The landmark of this binding site is a phenylalanine, third from the end of the target chain, which a binder can reach from several sides. The target is a lipoprotein from Flavobacteriales, and the sequence shown may be only one domain of it. The binder is a 68-residue miniprotein with four strands followed by a helix. All the structures here, and all the verdicts on binding, are computed; none of it was measured.

Target sequence: MKKLFLCLSLVFLISCGAKTDFEIKNADGETGIIVQTNGSIIINNEVNGNISKDGTVTDKNGTVIATIGEGNILQDSEGKTLIKIDENGKMDNGSETFIEWSENGELMRGNESTGMKISPVKNDAYRNASIVFFLYSSFGS

Starting binder: EYEKLFSFELKFKSLDGDEYLIENEFYDSDKPVKVRAVRYKDKNGKVTKKDYEIPKQLYKLFKNLFGR

A model of the two together, with the target as the first chain:
């Protein structure tokens, strides 16, 4: 029978690719991290890792440091479950939301803006911005 | 001794209920190389600690997020 039905069922796979490059800036407007459309994670003008369209995050040596997959669940390299990061970049632990992006691309902690921003502001960048932010704020490279 | 520029900590409980404490300390030097300590307690109460080297440039990203 038809491989086409199998391809259609795969349409629900998570995609982590943004259509354009984006950057995460601090409140002073300085660029901290750039994420390119090919998934390259740029810090200090050097590649520090990659986030692939299938949700695999690697460091500068190509070693997997995290994956995000079914259920929006982020796991570390040992398969340990960390948090959820949904398609809009909302971060939660199953009971509390602790970080999310506003419509203006500002990183919010509760009702307060942190001043950190995505530039340019695009909805398709929020998930990758959250993955990169969480990993680089909580785990090293 | 190094002059500490900025420090902050993050706490979160993972989906599996592990309690994480992440401490970040940034210093005014190209050293030290280990400036992040991740500690977590698993569901059995066992504490694990990992130290990390992080790029100095990340200080700029976080200085206004948790700044003093």
């Amino acid at each position: 029978m038809k491989k086409l039905f199998l391809c259609l069922s795969l349409v629900f796979l998570i995609s982590c690719g943004a259509k354009t490059d984006f950057e995460i800036k601090n409140a002073d407007g300085e660029t901290g991290i750039i994420v390119q459309t090919n998934g390259s994670i740029i810090i200090n003008n050097e590649v520090n890792g990659n986030i692939s369209k299938d949700g695999t995050v690697t460091d500068k040596n190509g070693t997997v440091i995290a994956t995000i997959g079914e259920g929006n669940i982020l796991q570390d390299s040992e398969g340990k479950t960390l948090i959820k990061i949904d398609e809009n970049g909302k971060m939660d632990n199953g009971s509390e939301t602790f970080i999310e992006w506003s419509e203006n691309g500002e990183l919010m902690r509760g009702n307060e803006s942190t001043g950190m921003k995505i530039s340019p502001v695009k909805n398709d960048a929020y998930r990758n911005a959250s993955i990169v932010f969480f990993l680089y704020s909580s785990f090293g490279s | 001794e190094y002059e500490k520029l900025f420090s902050f900590e993050l706490k979160f409980k993972s989906l599996d209920g592990d309690e994480y404490l992440i401490e970040n300390e940034f210093y005014d030097s190209d050293k030290p190389v280990k400036v992040r300590a991740v500690r977590y307690k698993d569901k059995n109460g066992k504490v694990t600690k990992k130290d990390y080297e992080i790029p100095k440039q990340l200080y700029k990203l976080f200085k206004n997020l948790f700044g003093r």

That phenylalanine is the target's F139. In the starting model the binder's Y20, R36 and Y52 all meet it. Next to it, the target's S137 and S138 offer backbone groups for hydrogen bonding. Further along, the binder's helix lies over a greasy patch that includes the target's I24, I33 and M116, with charged E30 and R109 nearby. On the other side, the binder's L15 reaches the target's I73, L82 and I83, close to K80 and E78.

Each trial below changes the best design so far, called the reference. A change is carried forward only if the variant is predicted to bind better.

Q: Categorise Q57S + K60R, two changes on the binder's helix: affinity-enhancing, affinity-reducing, or affinity-neutral?

A: Affinity-reducing, by prediction, so the starting design remains the reference. Q57 rests against the target's N44, while the shorter S57 makes only glancing contact around E30 and T31. At position 60, the lysine's backbone hydrogen bond to N26 gives way to a salt bridge between R60 and E30. Elsewhere, R36 loses hydrogen bonds to the backbone of Y136 and S137. The new salt bridge evidently doesn't make up for the rest, but the pair can't be split into separate effects.

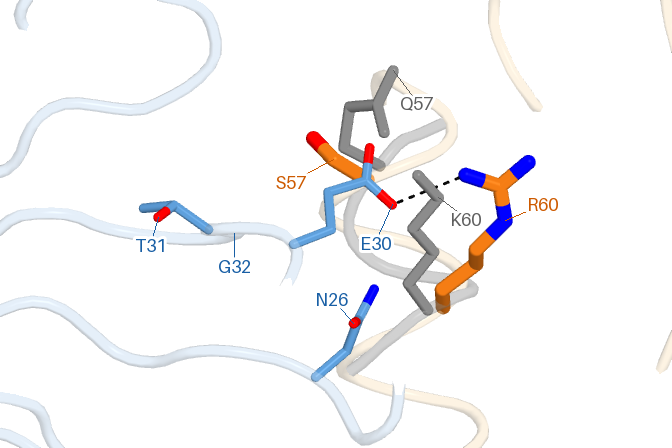
Q57S and K60R in close-up, with the old side chains in gray, the new ones in orange, and the target's N26, E30, T31 and G32 in blue. The close-ups each come from a single predicted structure, whose polar contacts are dashed; the description keeps to bonds found in a majority of the models.

Q: Is F8Y, on the binder's first strand, a gain-of-affinity substitution?

A: Yes, predicted affinity improves, and Y8 joins the reference. F8 has no lasting contact with the target. Y8 keeps the aromatic ring and adds a hydroxyl, and its side chain now hydrogen-bonds to the backbone of the target's S137. That new polar contact is the likely reason for the gain, even though L10 and R36 both give up contacts with S137.

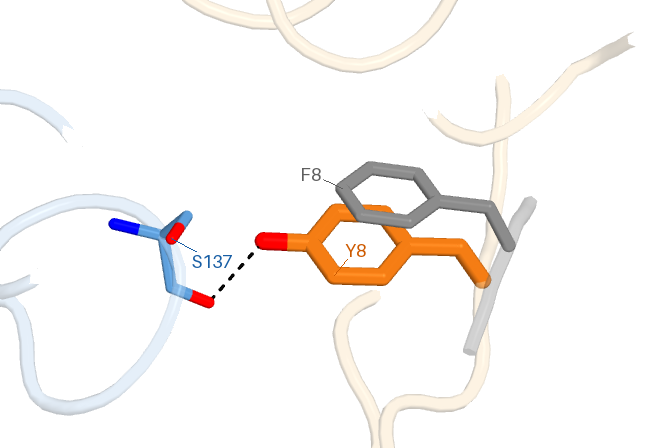
F8Y in close-up, beside the target's S137.

Q: Would K63Y, on the binder's helix, make the binder better?

A: Probably not; it looks worse in the prediction, and K63 stays. Neither the lysine nor the tyrosine holds a lasting contact with the target in these models, and R36 even regains a hydrogen bond to the backbone of S137. The contacts don't explain the drop. One possibility is that swapping a charged side chain for an aromatic one unsettles the binder itself.

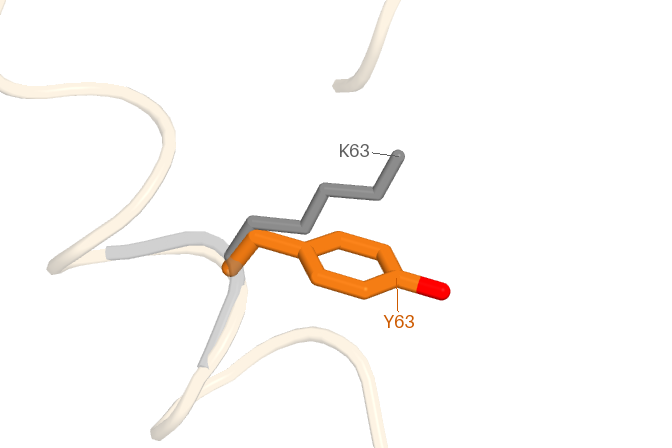
K63Y in close-up, with no target residue near enough to be drawn.

Q: We are trying to decide which designs to keep, so may I ask whether the K60R + L61P variant of the binder should bind the target worse than the reference?

A: Yes, far worse, according to the prediction, so neither change is kept. In the reference, K60 pairs with the target's E30 and L61 sits among I24, N26, G32, I33 and M116. The variant gives no dependable pose, so its new contacts can't be read. Proline is a poor fit inside a helix, which makes L61P the natural suspect, but K60R was changed along with it.

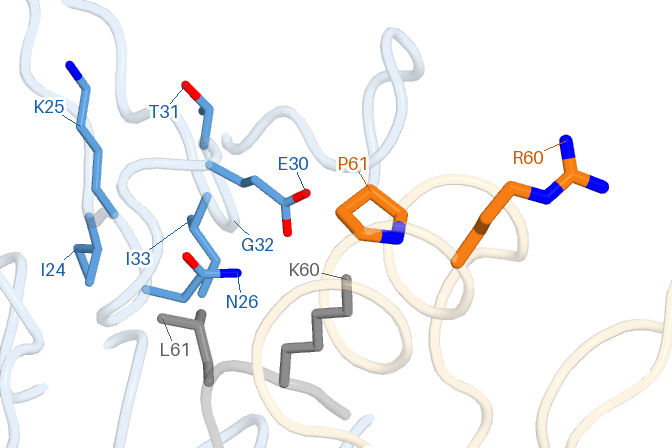
K60R and L61P laid onto the earlier design's pose, near the target's I24, E30, G32 and I33.

Q: If L15E + L65N were made, one in a loop and one on the helix, would you call the result a stronger or weaker binder?

A: Weaker, and by a wide margin in the prediction; both leucines stay. L15 lies against the target's I73, L82 and I83, among others, and shares backbone hydrogen bonding with L82. L65 touches R109 and F133. Both changes put a polar or charged group where a greasy one had been, which probably costs a good deal. The variant's pose is too uncertain to show what replaces those contacts, or which change hurts more.

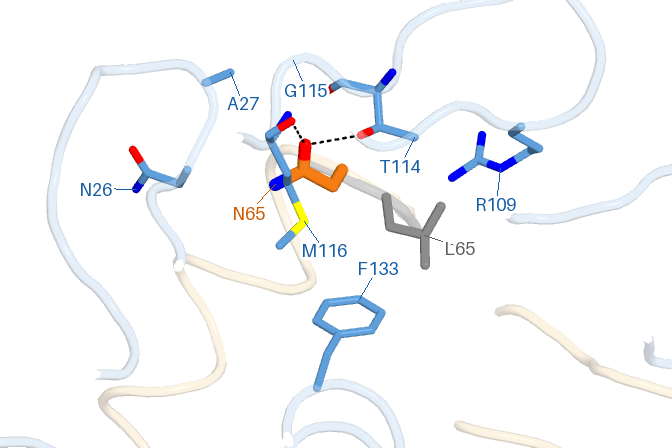
L65N in close-up, near the target's R109, T114, M116 and F133.

Q: Suppose someone swapped in K50E + L61M, one on the fourth strand and one on the helix. Would that be an upgrade for binding?

A: Yes, a large upgrade by prediction, and both changes enter the reference. E50 gives up the lysine's salt bridge with the target's E78 and finds little in return. M61 stays in the greasy patch with I24, G32, I33 and M116, and adds F133. Methionine is long and flexible, which may help it reach that extra ring. Y8 also settles against S137, and R39 gains a hydrogen bond to the backbone of S138. The contacts speak more for M61 than for E50, but the two were never tried apart.

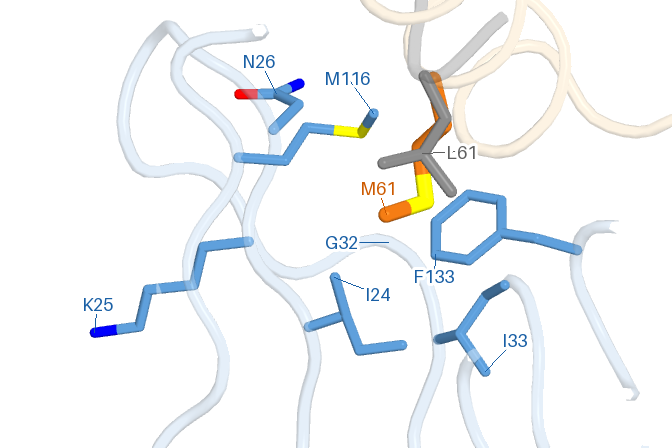
L61M in close-up, among the target's I24, G32, I33, M116 and F133.

Q: Categorise F66Y, near the end of the binder's helix: affinity-enhancing, affinity-reducing, or affinity-neutral?

A: Affinity-neutral, as predicted, so F66 stays. Both side chains rest against the target's S137. The tyrosine gains a hydrogen bond to S137, while the backbone hydrogen bond from position 66 to R109 disappears. One polar contact traded for another would fit the flat result.

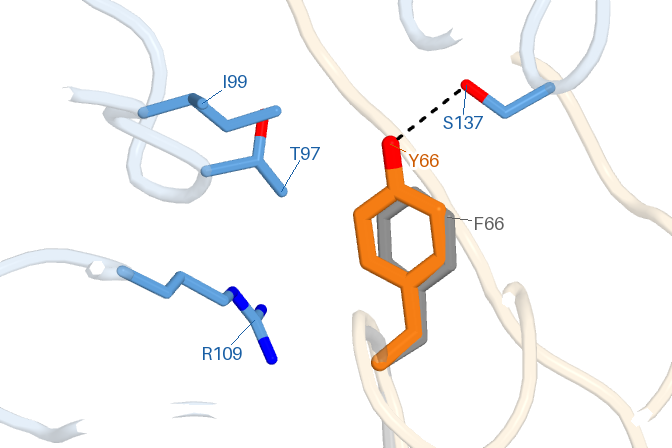
F66Y in close-up, near the target's I99, R109 and S137.

Q: Is Y40V, on the binder's third strand, a gain-of-affinity substitution?

A: No, it reduces predicted affinity, and severely; Y40 stays. Neither side chain has a lasting contact with the target, so the interface doesn't account for the loss. Valine is much smaller and lacks the aromatic ring, so the damage may lie within the binder's own structure.

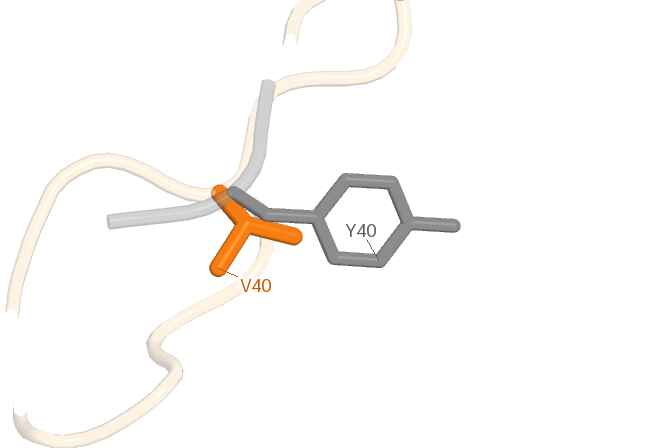
Y40V in close-up, with no target residue near enough to be drawn.

Q: Would V38I + L65M, on the third strand and the helix, make the binder better?

A: Probably not; the prediction has it worse, and the reference stands. Position 38 doesn't touch the target in either form. M65 keeps the backbone hydrogen bond to R109 and the contact with M116, and adds L107 and F133. Y8, however, no longer rests against S137. More contact at position 65 doesn't bring a better prediction, and the pair alone can't say which change is to blame.

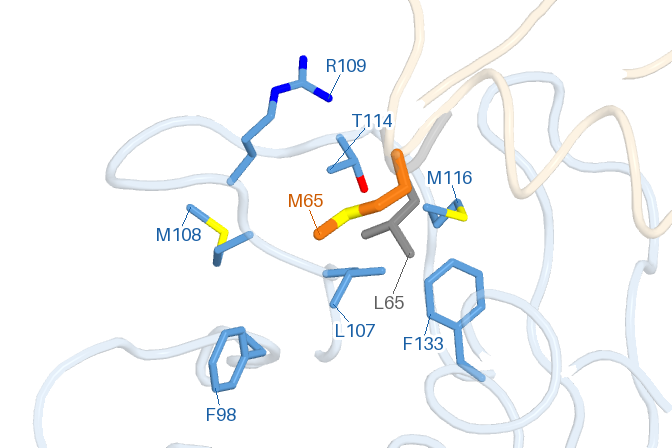
L65M in close-up, near the target's L107, R109, M116 and F133.

Q: We are still choosing which designs to keep, so should the V38I + K41T variant, with both changes on the third strand, bind the target worse than the reference?

A: Yes, worse than the reference, by prediction, so both changes are dropped. I38 is as far from the target as V38 was. K41 only brushes the target's K80, and T41 loses even that. So little contact is at stake that the interface offers no clear reason for the drop.

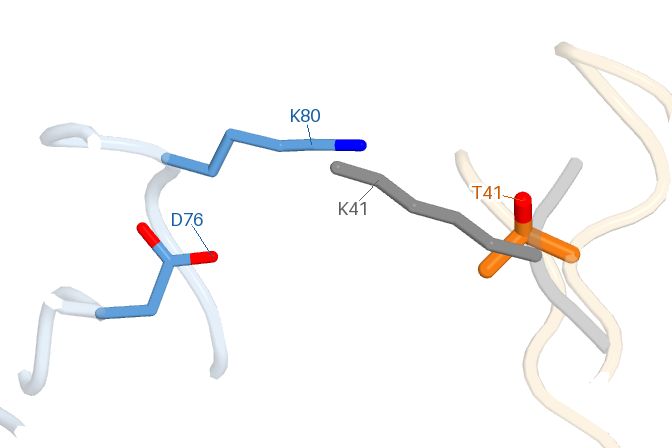
K41T in close-up, near the target's D76 and K80.

Q: If K41N were made on its own, would you call the result a stronger or weaker binder?

A: Neither; the prediction is comparable to before, and K41 stays. Lysine and asparagine both make only slight contact with the target's K80. Losing a positive charge beside another positive charge might have been expected to help, but no benefit shows.

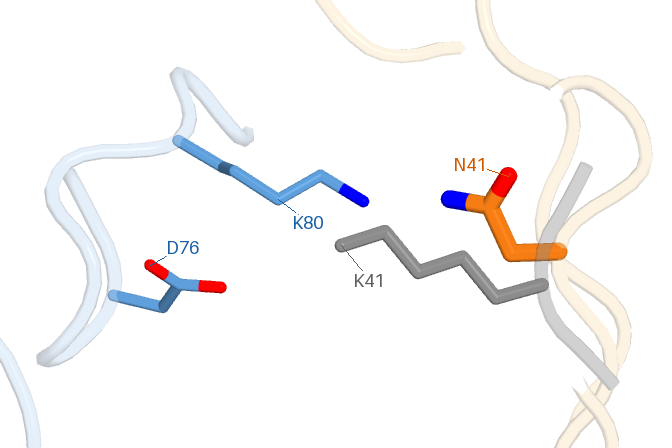
K41N in close-up, near the target's D76 and K80.

Q: Suppose someone swapped in V38I alone. Would that be an upgrade for binding?

A: No, a downgrade in the prediction, so V38 stays. The isoleucine doesn't reach the target, and F12 and L15 even pick up contacts with I83 and L82. The interface therefore doesn't explain the loss; the extra bulk may fit poorly inside the binder. This also shows that V38I is enough by itself to lower the prediction, which clouds the two earlier pairs that carried it.

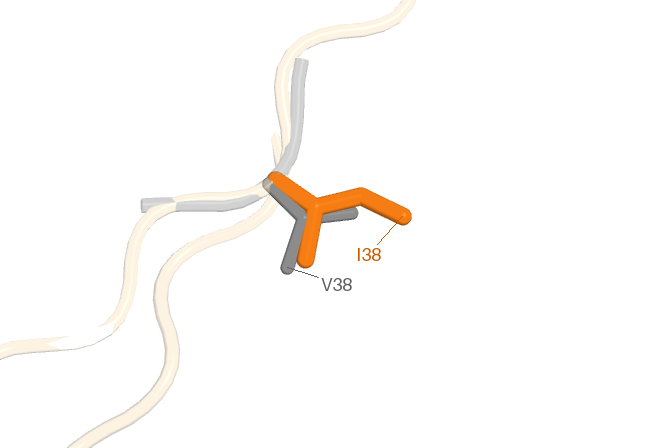
V38I in close-up, with no target residue near enough to be drawn.

Q: Categorise M61F, in the middle of the helix's greasy contact: affinity-enhancing, affinity-reducing, or affinity-neutral?

A: Affinity-reducing, and strongly so by prediction; M61 stays. F61 still meets the target's I24, I33 and M116 but loses G32 and F133, and Q57 loses its hydrogen bond to N44. A rigid ring probably adapts to this patch less well than methionine's flexible chain.

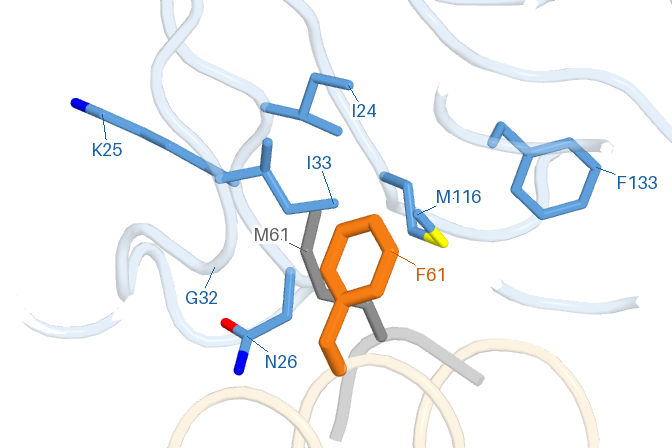
M61F in close-up, among the target's I24, G32, I33, M116 and F133.

Q: Is L65V, on the same helix, a gain-of-affinity substitution?

A: No, predicted affinity falls a long way, and L65 stays. V65 keeps the backbone hydrogen bond to R109 and the contact with M116, and even adds T114 and F133. The losses are elsewhere: Y8 leaves S137, Y20 leaves F139, and L15 loses its paired backbone hydrogen bonding with L82. Valine is shorter than leucine, and the helix may settle differently as a result.

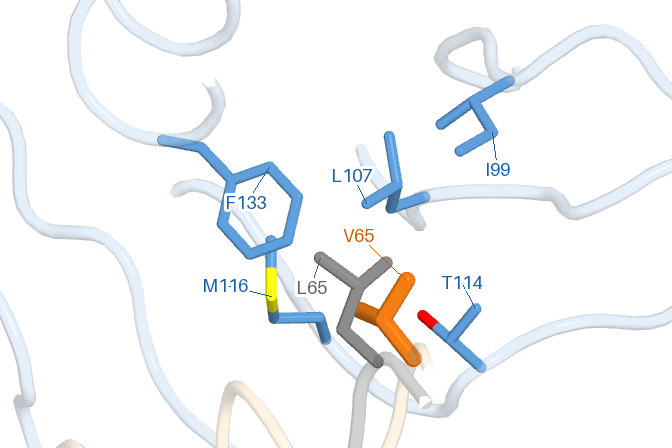
L65V in close-up, near the target's L107, T114, M116 and F133.

Q: Would V38I + Y40V, both on the third strand, make the binder better?

A: Probably not; it looks far worse in the prediction, and neither change is kept. Neither position touches the target before or after. R39, which lies between them, loses its hydrogen bonds to the backbone of S138 and F139, and Y8 loses its contact with S137. Each change also lowered the prediction when made alone, so the result is no surprise.

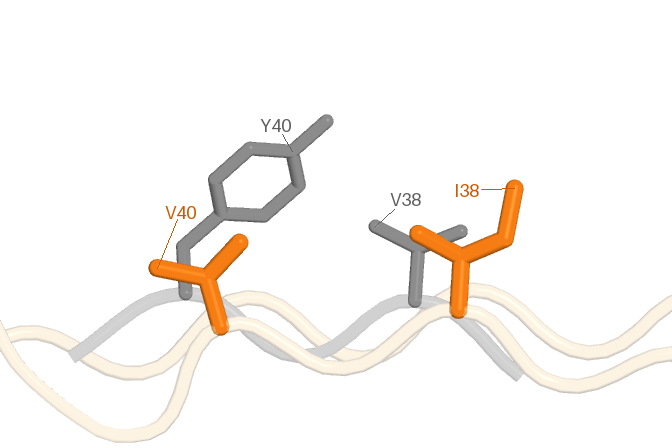
V38I and Y40V in close-up, with no target residue near enough to be drawn.

Q: One more for the keep-or-drop pile: should the R39K + K41R variant bind the target worse than the reference?

A: Yes, much worse, by prediction, so R39 and K41 stay. K39 still rests against the target's F139 but loses the arginine's hydrogen bonds to the backbone of S138 and F139. R41 gains a salt bridge with E78, yet also places its positive charge close to K80. The lost hydrogen bonds are a plausible cause, though the two changes weren't separated.

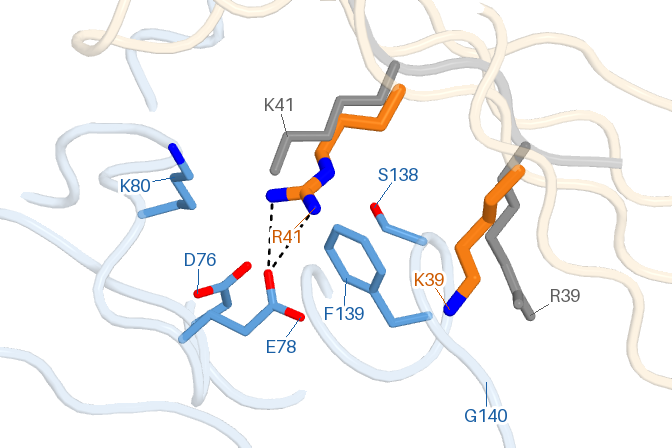
R39K and K41R in close-up, near the target's E78, K80, S138 and F139.

Q: If Y20A + R39Q were made, on neighboring strands, would you call the result a stronger or weaker binder?

A: Weaker, and heavily so in the prediction; the reference holds. Y20 lies against the target's L82 and F139, and R39 holds F139 and the backbone beside it. Alanine removes the aromatic ring and glutamine removes the charge, so both grips on F139 are probably weakened. The variant's pose isn't dependable, so this rests on the old contacts only.

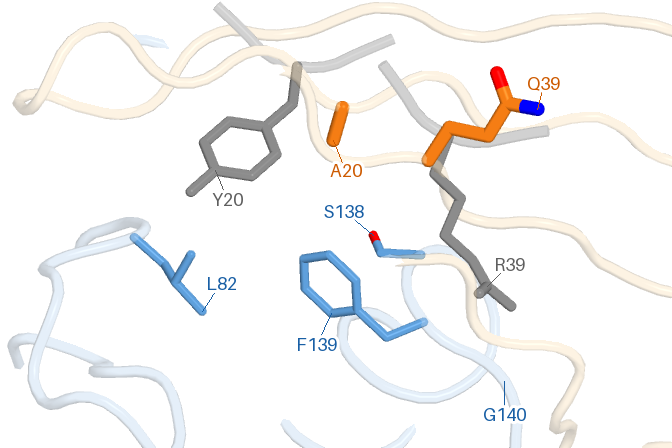
Y20A and R39Q laid onto the earlier design's pose, near the target's L82, S138, F139 and G140.

Q: Suppose someone swapped in L10V + F62I, on the first strand and the helix. Would that be an upgrade for binding?

A: No, a steep downgrade by prediction, and both original residues stay. V10 moves from the target's S138 to F139, and I62 keeps S137 but loses Y136. Y8 loses both its hydrogen bond and its contact at S137, and Y20 leaves F139. Both new side chains are smaller, which may loosen this region, but the share of each change is unknown.

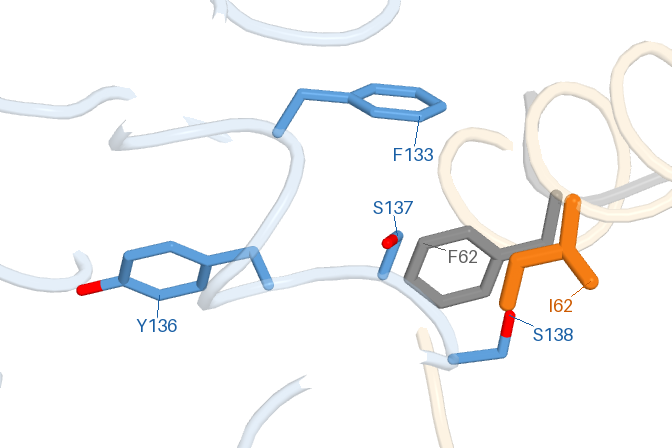
F62I in close-up, near the target's F133, Y136, S137 and S138.

The best design is therefore the one carrying F8Y, K50E and L61M, and it is predicted to bind far better than the starting binder.

Final binder: EYEKLFSYELKFKSLDGDEYLIENEFYDSDKPVKVRAVRYKDKNGKVTKEDYEIPKQLYKMFKNLFGR

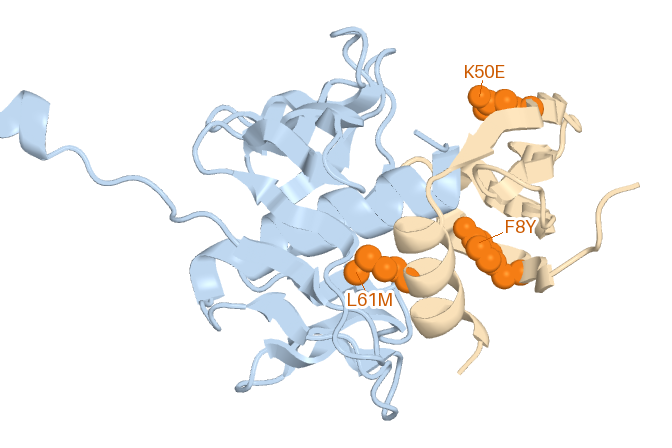
The whole final complex, with the target in pale blue, the binder in pale orange, and the side chains that differ from the start as orange spheres.

What does this target want from a binder? Around the target's S137, S138 and F139, the predictions favor aromatic side chains that can also hydrogen-bond. Tyrosine at binder position 8 is the clearest case, since it was tested alone. Y20 and R39 look valuable for holding F139, and trading them for smaller or less capable side chains is best avoided, although each was changed only alongside another residue. L10 and F62 carry the same caution.

Over the greasy patch of I24, I33, M116 and F133, position 61 favors a flexible, greasy side chain. Methionine arrived together with K50E, so its own share is unproven, but phenylalanine in its place is predicted to be much worse. Position 65 favors leucine: valine alone does badly despite touching more of the target. L15 looks well suited to its greasy surroundings near L82, and a charge there is a poor bet, though it was tried only in a pair. Position 66 seems to accept phenylalanine or tyrosine equally.

Some positions matter without touching the target. V38 and Y40 are best left alone, since changing either one lowers the prediction. K41 tolerates asparagine, so its slight contact with K80 seems to count for little.

The broader lesson is that counting contacts isn't enough. Several variants gain a salt bridge or extra greasy contact and are still predicted to bind worse, so a new contact is worth having only if the rest of the interface and the binder's own structure hold together.